# Fitting a minibinder to a winged helix-turn-helix domain

The surface covered by this binder belonged to a winged helix-turn-helix domain-containing protein from Actinomycetes. It ran from helices and a connecting loop, where arginines and lysines lay among exposed hydrophobic side chains, onto neighbouring strands bearing aromatic rings. The minibinder, 74 residues long, met it with its second and third helices and the loop between them.

Target sequence: MSTPLSHTARILKLLKARGKVSNFELRKVAWRYPARILDLKKEGHRIRSVHDEGTRWFYIYEGHEDDEEELKKENN

Starting binder sequence: DNERKKKIKKIKIIIKNIKIALKAAKAKKDKKAAKKIADNLLDKLQDLAEEAGVMTHPIDEIIATTDKELKALD

Every structure and outcome here was computed, with binding judged from predicted complexes rather than measured.

In the starting model, binder helix 2 presented Asp39 and Asp43 to target Arg32, and Asp47 and Glu50 to target Arg27. Binder Gln46, Met55 and Ile63 gathered around target Pro34, while helix 3 also lay against target Ala35 and Leu38. Each step made one or more replacements in the best design so far and was compared with it.

## Helix 2 and the target's Trp31–Arg32 loop

Step 1 made the replacement L42F in binder helix 2. Against the target, the variant was predicted to perform far worse than the starting design. Leu42 had rested against target Arg32, but with phenylalanine the complex could not be placed reliably. The larger, rigid ring may not have fitted, although there were no dependable new contacts to confirm this. Leucine stayed.

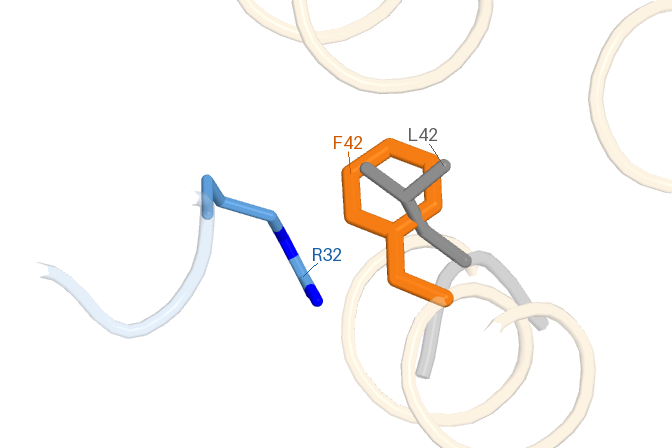
L42F laid onto the earlier design's pose, with the old side chain in gray, the new one in orange and target Arg32 in blue. These views use one predicted model apiece and draw its polar contacts as dashes; the text goes by what most predictions agree on, which may be fewer bonds.

Step 2 changed the next residue, with D43P. Taken alone, this replacement was expected to make binding far weaker. Asp43 had formed a hydrogen bond to target Trp31 and a salt bridge to target Arg32, whereas the variant had no trustworthy bound arrangement. Proline offers neither interaction and lacks the backbone NH that a helix uses, so it plausibly disturbed both the contacts and their support. It was discarded.

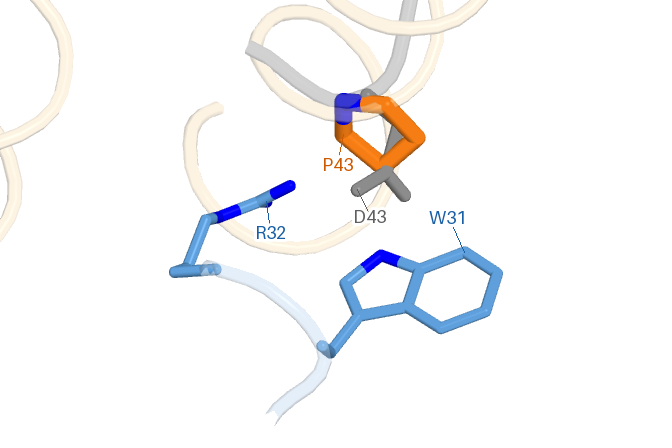
D43P laid onto the earlier design's pose, beside target Trp31 and Arg32.

Step 3 placed A52Q at the end of helix 2. Checked in silico, it looked like a large downgrade. Ala52 had made no consistent contact with the target, and the glutamine variant settled into no convincing pose, so contacts did not explain the loss. An effect on the binder's own packing was one possibility. Alanine was retained.

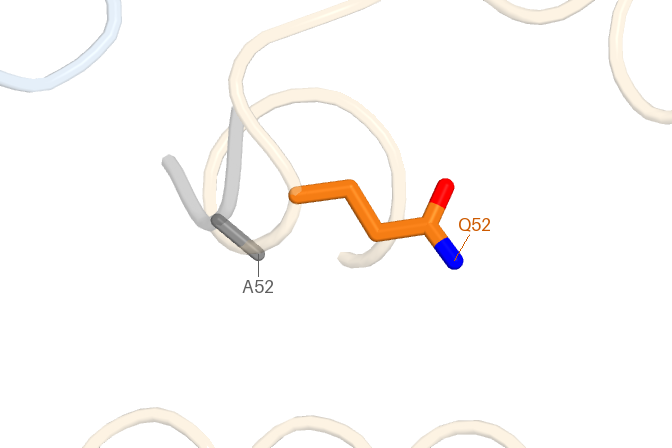
A52Q laid onto the earlier design's pose, with no target residue near enough to draw.

## Acidic side chains facing the target's loop and helix

Step 4 tried E61L in binder helix 3. In the predictions, it performed on par with the starting design. Glu61 had leaned on target Leu38, and leucine only grazed that residue. A hydrophobic side chain generally helps by burying surface, and this one apparently buried little. It was not adopted at this step.

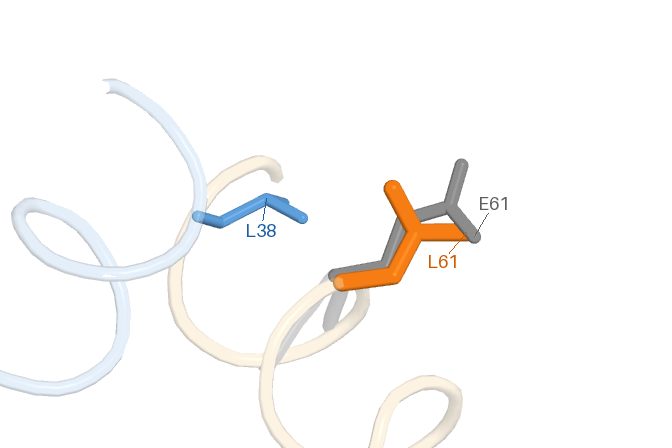
E61L beside target Leu38.

Step 5 returned to helix 2 with D43S. On its own, this replacement was predicted to bind the target less tightly. Serine touched target Trp31 and hydrogen-bonded to target Arg32, but gave up aspartate's hydrogen bond to the former and salt bridge to the latter. In this design, the short neutral side chain seemed an incomplete substitute. The starting design remained the best so far.

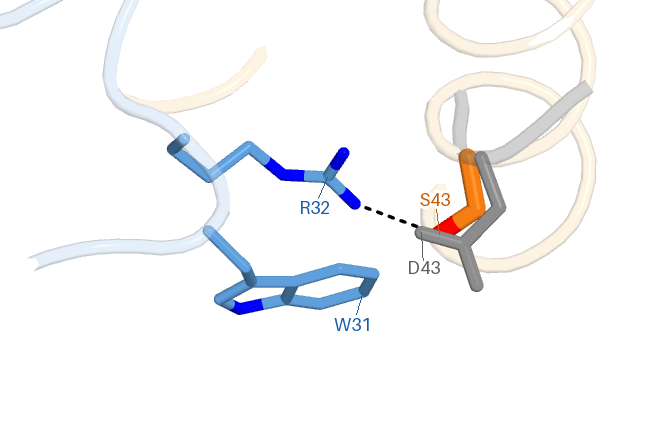
D43S with target Trp31 and Arg32.

Step 6 introduced D60M in helix 3. By computation, it looked like a large upgrade. Asp60 had sat against target Pro34, whereas methionine reached target Ile37 and Tyr59. Burying a carboxylate beside nonpolar groups costs favorable interactions with water, and a flexible hydrophobic chain probably suited this patch much better. Binder Glu50 lost its contact with target Thr55, but the variant became the best design so far.

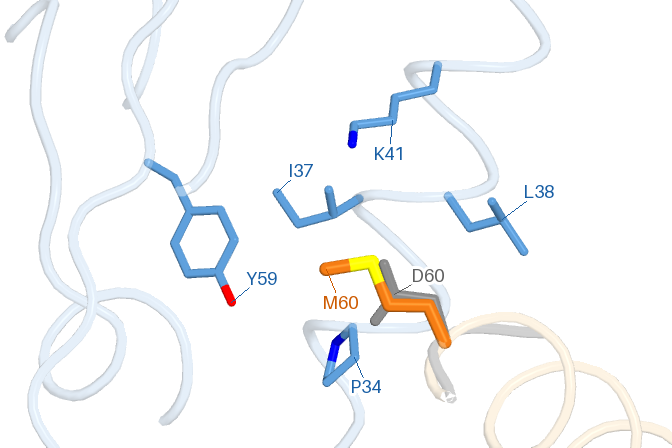
D60M among target Pro34, Ile37, Leu38, Lys41 and Tyr59.

## Helix 2 near the target's Arg27 and Trp57

Step 7 added A49R to the design carrying Met60. Against the target, its modelled performance was far worse. Ala49, in helix 2, had only brushed target Trp57, and no reliable complex emerged with arginine. A long, charged side chain may have been hard to accommodate beside the target's aromatic rings. Alanine stayed.

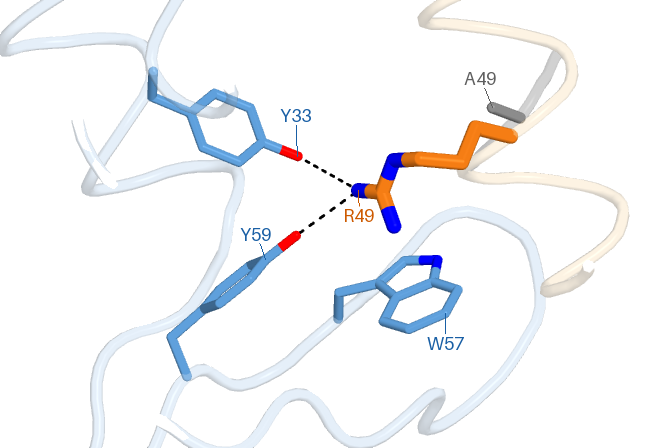
A49R near target Tyr33, Trp57 and Tyr59.

Step 8 tested the neighbouring replacement E50W. Taken alone, it was expected to bind far less tightly than the best design so far. Glu50 had hydrogen-bonded to target Asn23 and Tyr33 and paired with target Arg27. Tryptophan kept the Tyr33 bond and the backbone hydrogen bonds to target His51 and Trp57, and it packed broadly, but the Asn23 bond and the salt bridge disappeared. Binder Asp47 also lost target Arg27, and binder Met60 shifted from target Tyr59 to Pro34. Extra packing apparently could not repay the loss of a matched polar network, and glutamate was kept.

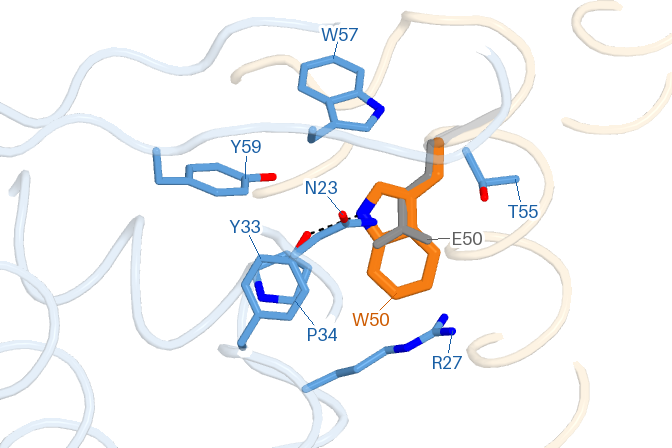
E50W with surrounding target residues, including Asn23, Arg27, Tyr33 and Trp57.

Step 9 made D47I, a turn earlier in the same helix. Checked in silico, it looked like an upgrade. Aspartate's salt bridge to target Arg27 gave way to isoleucine packing against target Trp31, and binder Glu50 regained target Thr55. With Glu50 still paired to that arginine, covering the tryptophan ring may have been worth more than a second charge partner. Ile47 was carried forward with Met60.

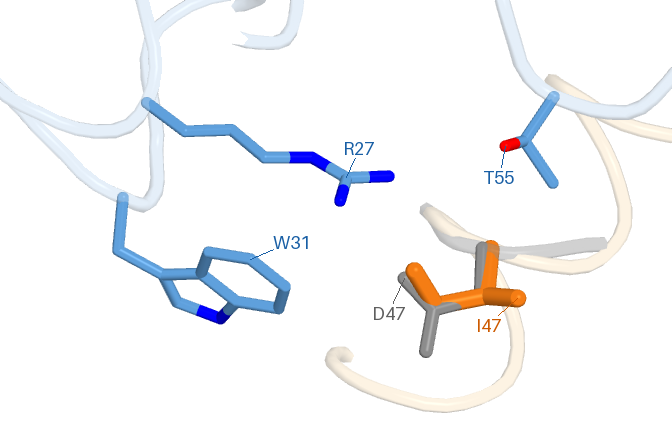
D47I with target Arg27, Trp31 and Thr55.

## Helix 3 along the target's Leu38 and Lys41

Step 10 put H57E into binder helix 3. The variant was predicted to perform on par with the best design so far. Like histidine, glutamate lay against target Leu38, and it added a salt bridge to target Lys41. Binder Met60 also gained contact with target Pro34, and binder Lys71 no longer sat near the like charge of target Arg36. Exposed salt bridges compete with water, which may explain why these changes brought no clear gain. The design was left as it was.

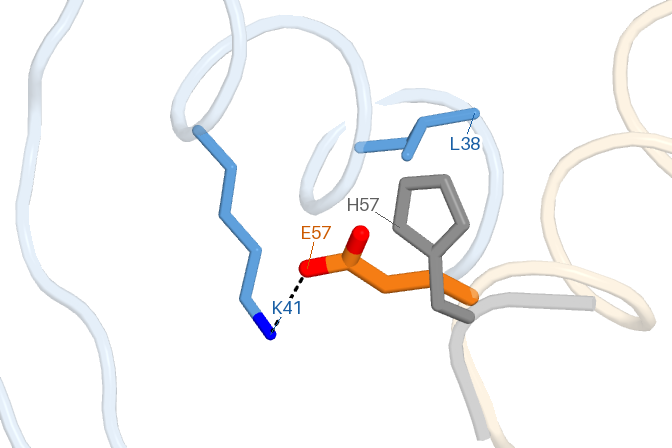
H57E beside target Leu38 and Lys41.

Step 11 combined D1S, K10I, H57E and E61L. Taken together, they were expected to tighten binding. Binder positions 1, at the N terminus, and 10, in helix 1, had no lasting target contact before or after. Glu57 again paired with target Lys41, and binder Met60 gained target Pro34. Leu61 kept contact with target Leu38 but gave up the salt bridge that Glu61 had by then formed with target Lys42. H57E and E61L had each been neutral singly, the latter in an earlier design, so no one replacement could be credited. All four entered the best design so far.

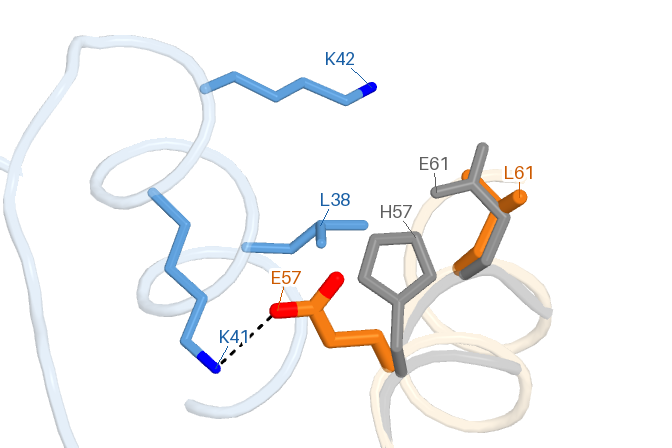
E61L and H57E with target Leu38, Lys41 and Lys42.

## The polar contacts of helix 2 and the loop after it

Step 12 tried D43S in this newer design. In silico, it looked like a wash. The salt bridge to target Arg32 was lost again, but this time serine hydrogen-bonded to both target Trp31 and Arg32 while touching the tryptophan. Keeping the Trp31 bond, or having more support elsewhere, may have softened the loss seen in step 5. The cost of a replacement thus depended on the design around it. Asp43 stayed.

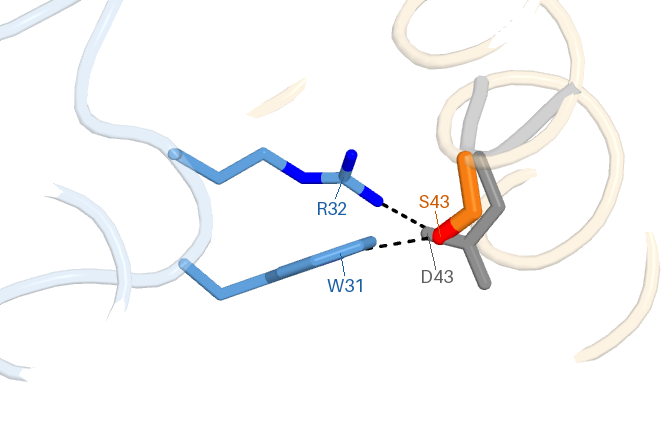
D43S in the newer design, beside target Trp31 and Arg32.

Step 13 reversed a charge with E50R. Against the target, the variant was predicted to do far worse. Arginine put a positive charge beside target Arg27, where glutamate had made a salt bridge, and the hydrogen bonds to target Asn23, Tyr33 and His51 vanished. Binder Lys68 also came near target Lys42. Together with E50W, this suggested that the site favored a negatively charged hydrogen-bond acceptor, and Glu50 was retained.

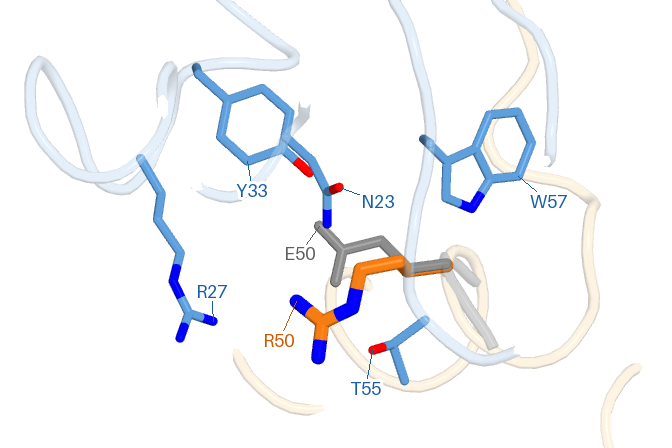
E50R among target Asn23, Arg27, Tyr33, Thr55 and Trp57.

Step 14 combined D39A in helix 2, G53D and M55I in the following loop, and A64L in helix 3. As a set, they were expected to weaken binding greatly. Ala39 kept the backbone hydrogen bond to target Arg32 but lost the salt bridge. Asp53 pressed against target His51 and Trp57, which glycine had scarcely touched, and hydrogen-bonded to the histidine. Ile55 preserved methionine's contacts with target Pro34 and Trp57, and Leu64 reached target Leu38 as well as Ala35. Lost charge pairing or crowding could have contributed, but the causes could not be separated. None was kept.

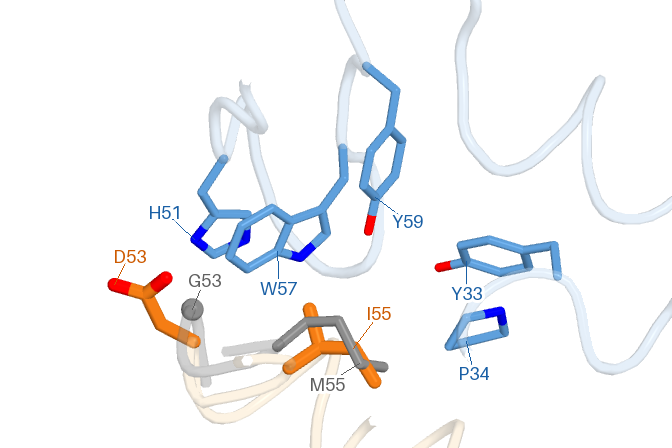
M55I and G53D with target Tyr33, Pro34, His51, Trp57 and Tyr59.

## Around the central patch

Step 15 shortened a helix 3 side chain with E57S. Checked computationally, it made little difference. Glu57 had contacted target Leu38 and paired with target Lys41, while serine only skimmed the lysine. This agreed with step 10 in suggesting that the salt bridge contributed little. Glu57 remained.

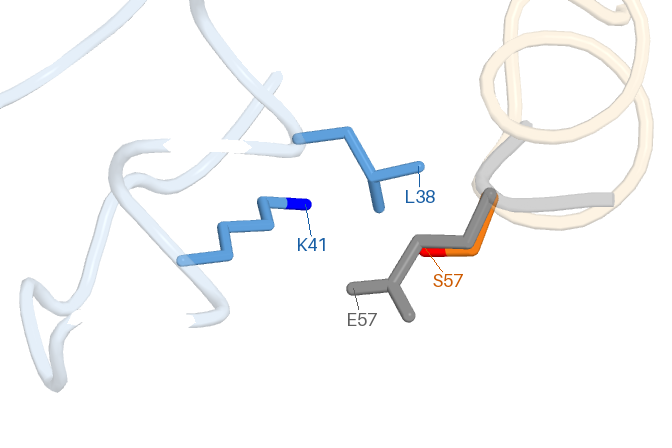
E57S beside target Leu38 and Lys41.

Step 16 made A49V in helix 2. Its predicted performance was about level with the best design so far. Valine, like alanine, made only glancing contact with target Trp57. The position seemed to tolerate a modest nonpolar enlargement, though it had not accepted arginine. Ala49 was kept.

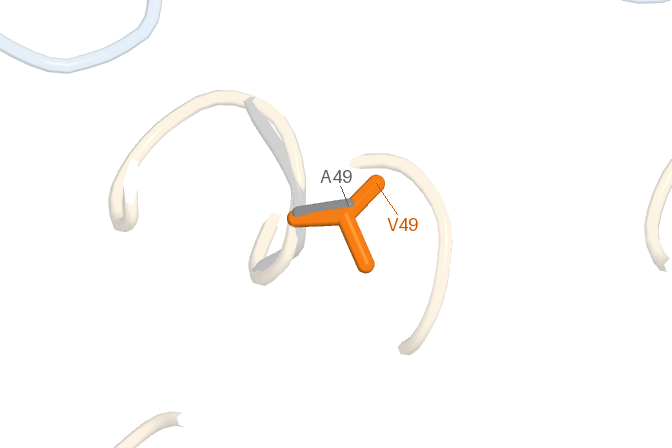
A49V, with no target residue close enough to be shown.

Step 17 joined L42V and E51D in helix 2 with E57F and I63Q in helix 3. Taken as a whole, the variant was expected to bind far less tightly. Val42 still touched target Arg32, Asp51 still touched target Thr55, and Phe57 kept target Leu38 without the salt bridge to Lys41. Gln63 retained target Pro34 and added Arg32 and Ala35, hydrogen-bonding to the alanine's backbone. Target Arg32 gained a salt bridge from binder Asp67 but lost its hydrogen bond from binder Gln46. A polar group at a nonpolar contact, or looser packing by shorter side chains, might have been costly, but no replacement was isolated. The set was dropped.

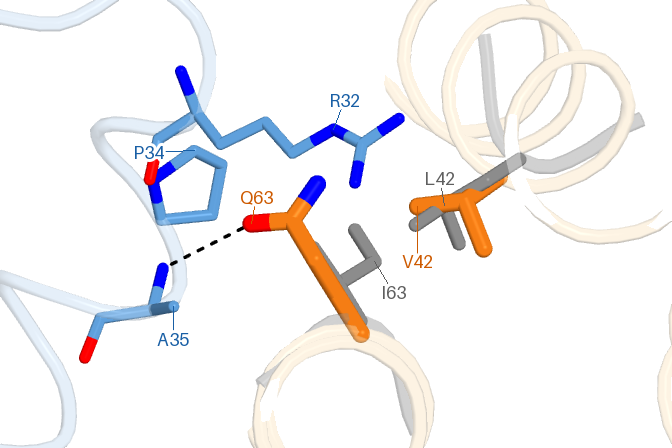
I63Q and L42V with target Arg32, Pro34 and Ala35.

Step 18 placed G53I in the binder loop. In silico, it looked like a large downgrade. Isoleucine packed against target His51 and Trp57, where glycine had made slight contact. However, binder Glu50 lost its backbone hydrogen bond to target His51, and binder Met60 lost a contact with target Leu38. A branched side chain may have wedged the surfaces apart or resisted a backbone turn available to glycine. The set containing G53D was consistent with either reading. Gly53 stayed.

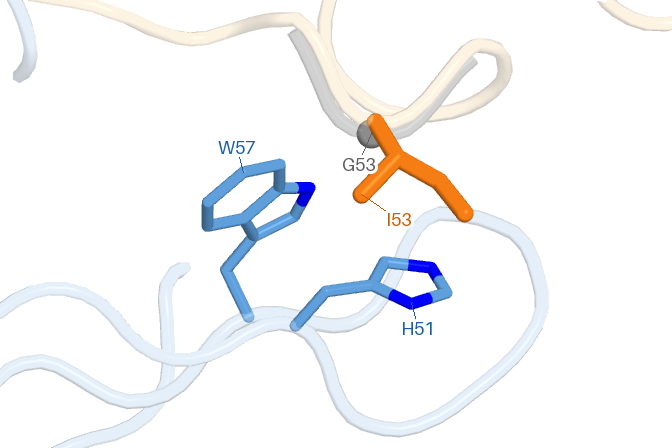
G53I beside target His51 and Trp57.

Step 19 lengthened an acidic side chain in helix 2 with D39E. Against the target, it was predicted to perform about as well as the best design so far. Asp39 had made a salt bridge and a backbone hydrogen bond to target Arg32, whereas glutamate hardly reached it. Binder Asp43 and Gln46 still engaged that arginine, perhaps making these contacts dispensable. The replacement was not carried forward.

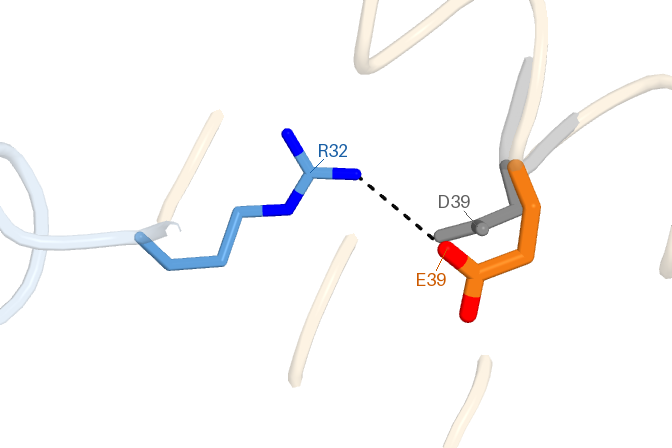
D39E beside target Arg32.

## The whole interface

The best design overall was the variant from step 11, carrying D1S, K10I, D47I, H57E, D60M and E61L. It ranked far above the start in the predictions, and its interface was modelled with confidence.

Final binder sequence: SNERKKKIKIIKIIIKNIKIALKAAKAKKDKKAAKKIADNLLDKLQILAEEAGVMTEPIMLIIATTDKELKALD

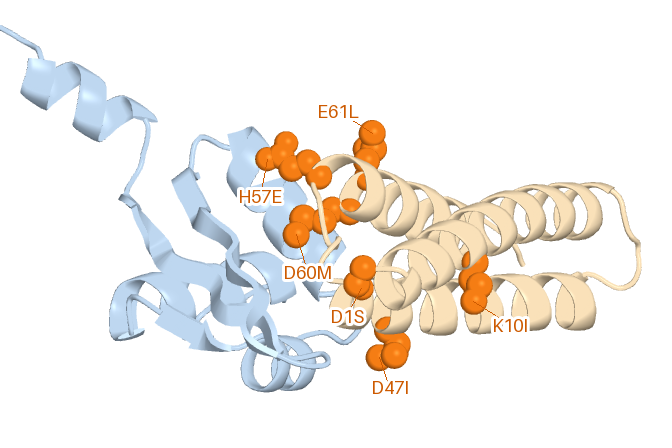
The final complex, with the target in pale blue, the binder in pale orange and side chains that differ from the start as orange spheres.

The predictions favored a binder that combined a polar anchor with well-placed hydrophobic side chains. The anchor was binder Glu50, facing target Asn23, Arg27 and Tyr33. Binder Asp43 was the safest partner for target Trp31 and Arg32, although serine sufficed in a later design. The clearest gains came from a flexible hydrophobic residue at binder position 60, reaching target Ile37 and Tyr59, and a branched one at 47, covering target Trp31. Binder Gln46, Met55 and Ile63 surrounded target Pro34, but were never varied singly.

Binder positions 39, 57 and 61 tolerated the single replacements tried, so their salt bridges seemed optional. The predictions favored keeping leucine at 42, a small residue at 49, alanine at 52 and glycine at 53. They disfavored proline at 43 within helix 2, a positive charge facing target Arg27, and added bulk near target His51 and Trp57, even where that bulk made new contacts.